Side-chain swaps in a minibinder designed against TrfB

The target was a TrfB transcriptional repressor protein domain-containing protein from Photobacterium.

Target sequence: MKRLSGIKLEHIAACLAVHSLRDIPQLNRDAVLWAAKNGQSSSVAAARSGIHYKMVSRAAKKVLETHQIMMQAYLDIEPDPITMHGNTKEAKEIRKERKAKLLQYNLKK

Starting binder sequence: PSEEEQEEAEENLFDGLDDLNAQLDRLEAQGPDASEEDLQEVRRIAEALGRNAEEDLKDPEVRAEFNRRFKKFLKKFKKVANQ

Predicted complex (target, then binder):
Amino acid sequence: MKRLSGIKLEHIAACLAVHSLRDIPQLNRDAVLWAAKNGQSSSVAAARSGIHYKMVSRAAKKVLETHQIMMQAYLDIEPDPITMHGNTKEAKEIRKERKAKLLQYNLKK
Amino acid sequence: PSEEEQEEAEENLFDGLDDLNAQLDRLEAQGPDASEEDLQEVRRIAEALGRNAEEDLKDPEVRAEFNRRFKKFLKKFKKVANQ
């Protein structure tokens, strides 16, 4: 799952866990985790789980947004502007700068 | 919103087709020993992808490209299922 690339499976599970089952149903969680573990798309994971791909994609977006909030809170890294504000030209430029900062963080682990 | 939804559909459905082709390549490599259950799973996924693409790919050029690749996948799937 490209959207969650670079996020540890344990961290994806933690981001899911802070949401209620009403907000992210169990089937959607299982599909996101399976897709992340197996490097598969939302479409394939959804088809396997018998749910619409938009449900898996939406759940993955919520995971990513939660992860961004946690990174800002604990690591003082500003959220991905495309994730939070949409795919604009300005957001793409800010994302490039943010990627360089994230690379430095990953190297310090 | 409508443009963002189309971009999301395109990304998800083309990525799904790429993953499905990769699964079929693995089954082809297994030859006659390929699991019938795995072939049935690939077929189920392909049917879902086809329906979702018909419903969500609105741009005619994008839909035509998906359909071209999907027809190639289906021809290969028939060959693999009959090996």

All structures and binding effects described here, however reasonable they appear, were computed and not measured.

1. The first mutant changed N to A at position 52, in binder helix 2, and was predicted to be neutral. Alanine rested against target Y53 as asparagine had, suggesting that the amide contributed little. The starting design remained the baseline, the best design so far.

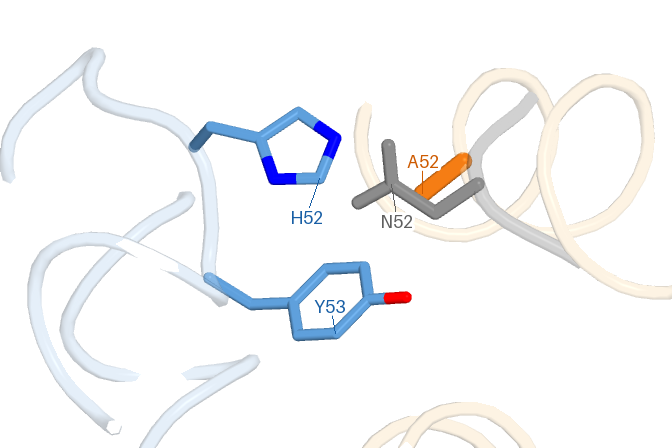
N to A at binder position 52 near target H52 and Y53, with the old side chain gray, the new one orange and target residues blue. These views use one predicted model apiece and draw its polar contacts as dashes; the text follows the consensus of the predictions, so the two can differ.

2. Swapping N to E at position 12, in helix 1, was predicted to be beneficial. Glutamate kept asparagine's backbone hydrogen bond to target S43 and its contact with Y53, while adding a salt bridge to R3, hydrogen bonds to S42 and S57, and packing against S57. Binder E8 meanwhile traded its hydrogen bond to target S57 for a salt bridge with K61. The longer, negatively charged side chain apparently suited this patch of basic and hydroxyl groups, and the mutant became the baseline.

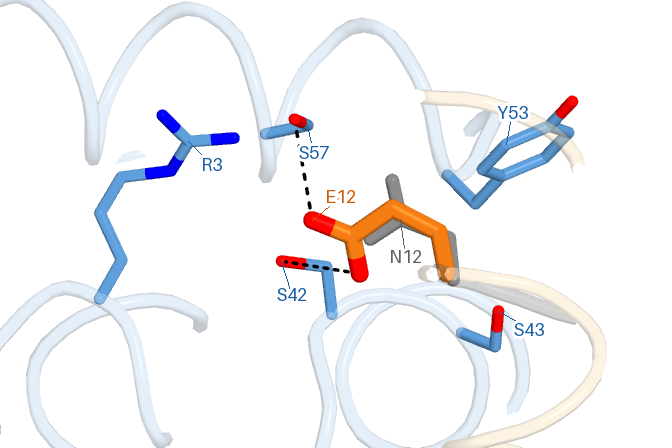
N to E at binder position 12, with target R3, S42, S43, Y53 and S57.

3. For D to V at position 56, in helix 2, the prediction was strongly deleterious. Aspartate had lain against target Y53, hydrogen-bonded to it and formed a salt bridge with K54. Valine can make neither polar interaction, a possible cause, but the mutant could not be placed reliably on the target, so its contacts were unknown. D56 was retained.

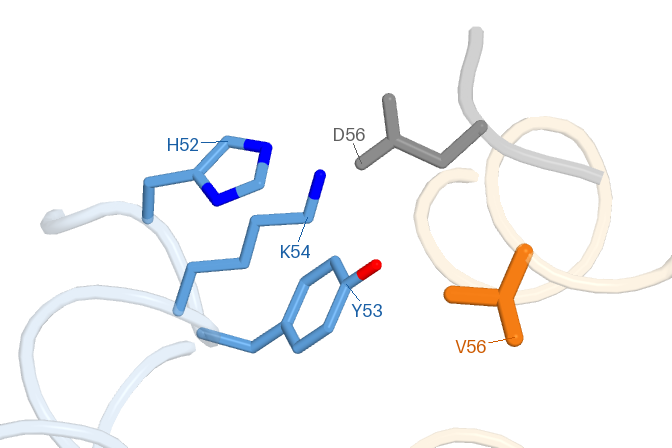
D to V at binder position 56, with target H52, Y53 and K54.

4. Changing E to A at position 12 was predicted to be deleterious. The backbone hydrogen bond to target S43 and the contact with Y53 survived, but the links to R3, S42 and S57 disappeared. Like the earlier comparison with asparagine, this pointed to the reach and charge of glutamate, which stayed in the baseline.

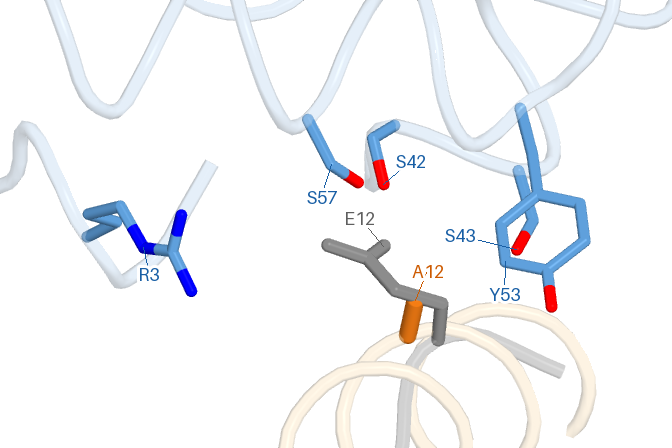
E to A at binder position 12, with target R3, S42, S43, Y53 and S57.

5. A swap of D to A at position 15, in helix 1, gave a neutral prediction. Aspartate had leaned against target K2 and formed a salt bridge with it, whereas alanine only grazed S41. The charge pair seemed dispensable, perhaps because K2 lies in a loop at the start of the chain, where water could compete for it. The baseline was unchanged.

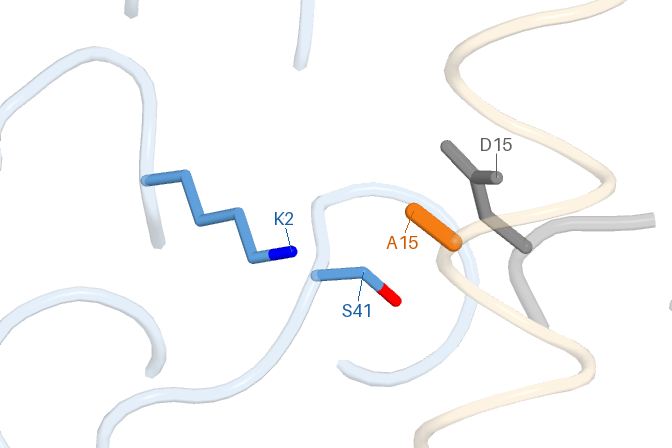
D to A at binder position 15, with target K2 and S41.

6. The mutant with L to I at position 49, in helix 2, was predicted to be beneficial. Leucine had made only glancing contact with target S43, while isoleucine settled against it. The two residues match in size and are both nonpolar, so the gain probably came from shape, with branching nearer the backbone giving a closer fit. I49 joined E12 in the baseline.

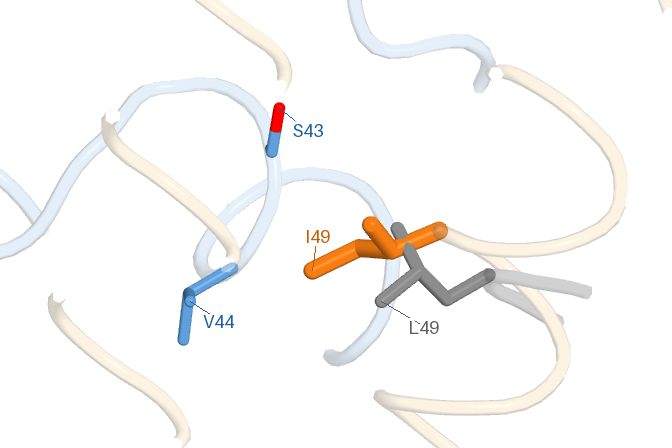
L to I at binder position 49, with target S43 and V44.

7. Replacing Q with A at position 40, in binder helix 2, was predicted to be neutral. Neither side chain made lasting contact with the target, so shortening it presumably removed nothing from the interface. The swap was not carried forward.

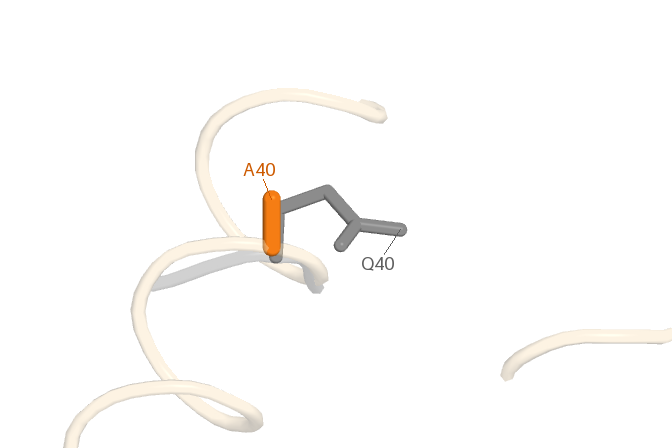
Q to A at binder position 40, with no target residue near enough to be drawn.

8. The prediction for E to H at position 4, near the start of helix 1, was neutral. Glutamate had only brushed target G86 and N87, and histidine found no persistent partner. Such a marginal contact appeared to matter little, and the baseline kept E4.

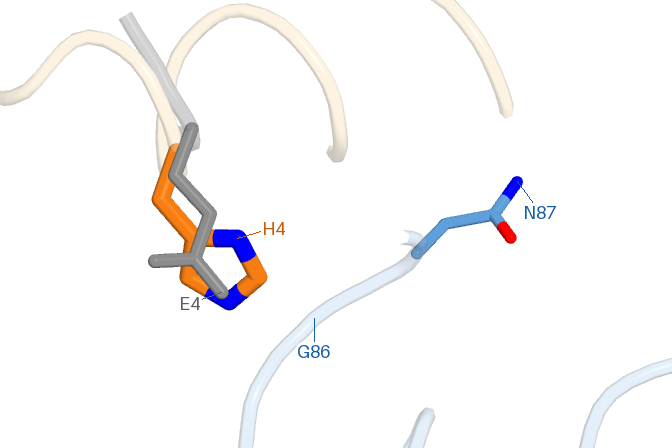
E to H at binder position 4, with target G86 and N87.

9. Exchanging D for N at position 56 was predicted to be strongly deleterious. Asparagine still lay against target Y53, but it lost the hydrogen bond to that residue, and the salt bridge with K54 became a hydrogen bond. Because the amide is almost the same size as aspartate, this result and the valine mutant together implied a need for the carboxylate itself. D56 stayed.

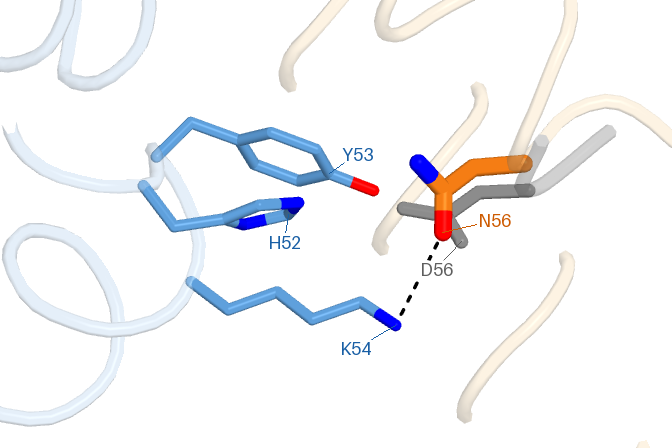
D to N at binder position 56, with target H52, Y53 and K54.

10. With E to V at position 4, the predicted effect was neutral. Valine, like histidine, gave up the faint contact with target G86 and N87 and formed no stable replacement. Acidic, aromatic and aliphatic residues thus fared alike, consistent with a position outside the main interface. The baseline did not change.

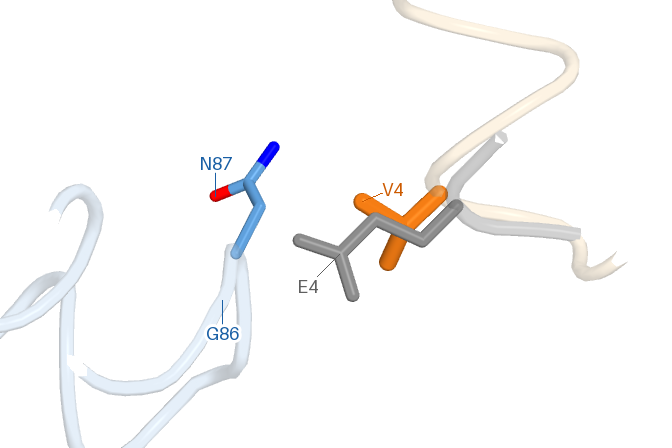
E to V at binder position 4, with target G86 and N87.

11. Swapping I to A at position 45, in helix 2, was predicted to be neutral. Isoleucine had nestled against target V44 and A47, whereas alanine just reached A47. A new hydrogen bond between binder Q23 and target Q40 may have offset the lost nonpolar contact, although no mutant tested this separately. I45 was kept.

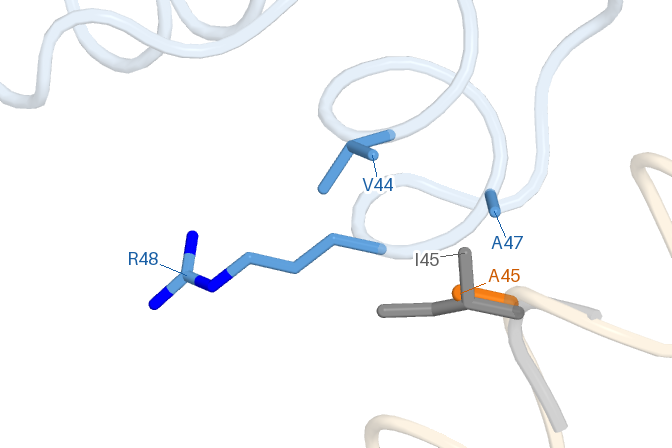
I to A at binder position 45, with target V44, A47 and R48.

12. A neutral effect was predicted for E to L at position 41, in helix 2. The salt bridge with target R48 gave way to packing against the same arginine, whose hydrocarbon stem can accommodate a nonpolar neighbor. The hydrogen bond from binder Q23 to target Q40 appeared here too. These gains may have balanced the lost charge pair, and the baseline retained E41.

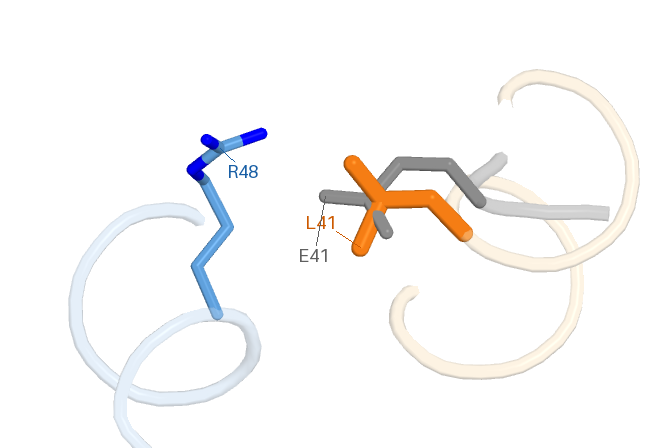
E to L at binder position 41, with target R48.

13. Changing N to W at position 52 was predicted to be beneficial. Where asparagine had met only target Y53, tryptophan spread across S43, A46, A47, H52 and Y53. Binder E8 also regained its hydrogen bond to target S57. The broad indole ring probably covered a surface of small and aromatic residues that both asparagine and alanine had left largely open. W52 entered the baseline alongside E12 and I49.

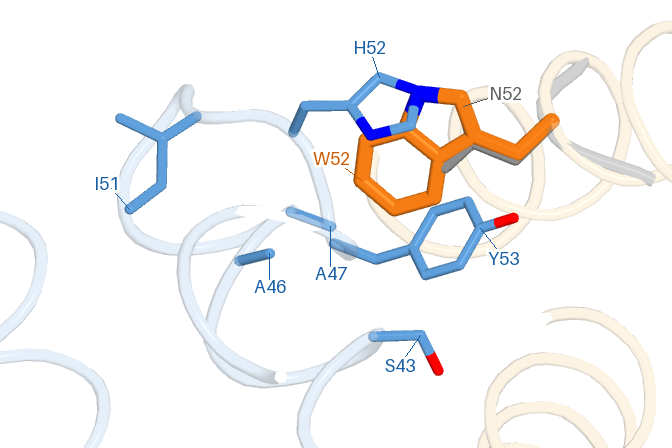
N to W at binder position 52, with target S43, A46, A47, I51, H52 and Y53.

14. The swap of D to P at position 19, in helix 1, was predicted to be deleterious. Aspartate had hydrogen-bonded to both the side chain and backbone of target S41 while resting against target Q40 and V44; proline kept only the V44 contact. Proline also tends to distort helices, so the lost bonds, backbone strain or both could have been responsible. D19 was retained.

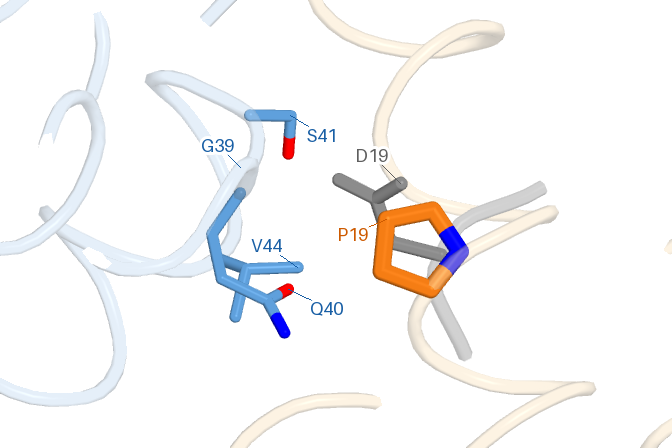
D to P at binder position 19, with target G39, Q40, S41 and V44.

15. For A to V at position 9, in helix 1, the prediction was neutral. Alanine had skimmed target Y53, and valine came only loosely into contact with Y53 and K54, while binder E8 lost its hydrogen bond to target S57. The added bulk seemed to find no snug fit, and the baseline kept A9.

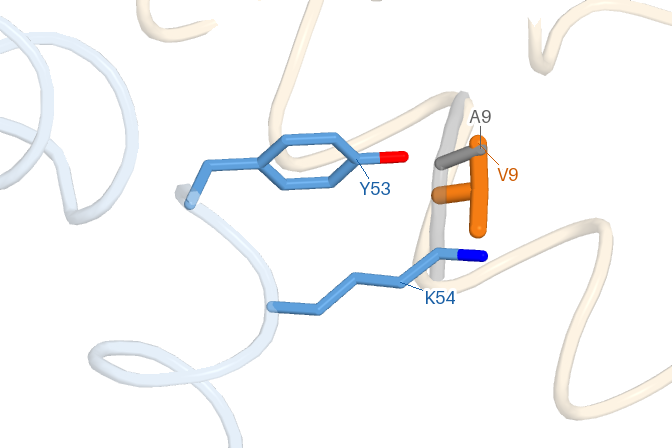
A to V at binder position 9, with target Y53 and K54.

16. Replacing W with M at position 52 was predicted to be deleterious. Methionine held on to target H52 and Y53 but lost S43, A46 and A47. New contacts of binder A48 with target A47 and binder I49 with target V44 did not compensate, and the salt bridge from binder E41 to target R48 was lost. A slender, flexible chain apparently could not cover the surface as the flat ring did, and W52 remained.

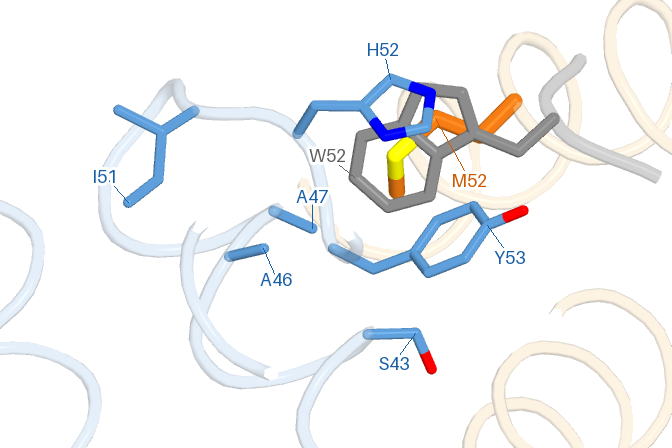
W to M at binder position 52, with target S43, A46, A47, I51, H52 and Y53.

The best design carried N to E at position 12, L to I at position 49 and N to W at position 52. Its interface was modelled with confidence, and it was predicted to bind far better than the starting design.

Final binder sequence: PSEEEQEEAEEELFDGLDDLNAQLDRLEAQGPDASEEDLQEVRRIAEAIGRWAEEDLKDPEVRAEFNRRFKKFLKKFKKVANQ

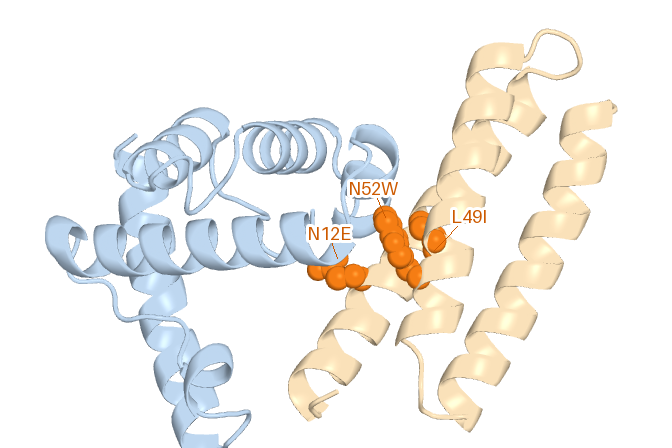
The whole final complex, with the target pale blue, the binder pale orange and the side chains that differ from the start as orange spheres.

Overall, the predictions favored a binder that surrounded target Y53 and S43 with well-placed carboxylates and close nonpolar packing. On the polar side, they favored glutamate at binder position 12, reaching target R3, S42 and S57, and aspartate at position 56, engaging Y53 and K54. Aspartate at position 19 was also preferred beside target S41, though it was compared only with proline. On the nonpolar side, they favored a broad aromatic ring at position 52, spanning target S43, A46, A47, H52 and Y53, and isoleucine over leucine at position 49.

Binder positions 4, 9, 15, 40, 41 and 45 tolerated the swaps tried, even where a salt bridge was lost, while E8 and L13 contacted the target but were never varied. The changes to avoid, by these predictions, were shortening E12, introducing proline at position 19, replacing W52 with a smaller side chain and, above all, removing the carboxylate at position 56.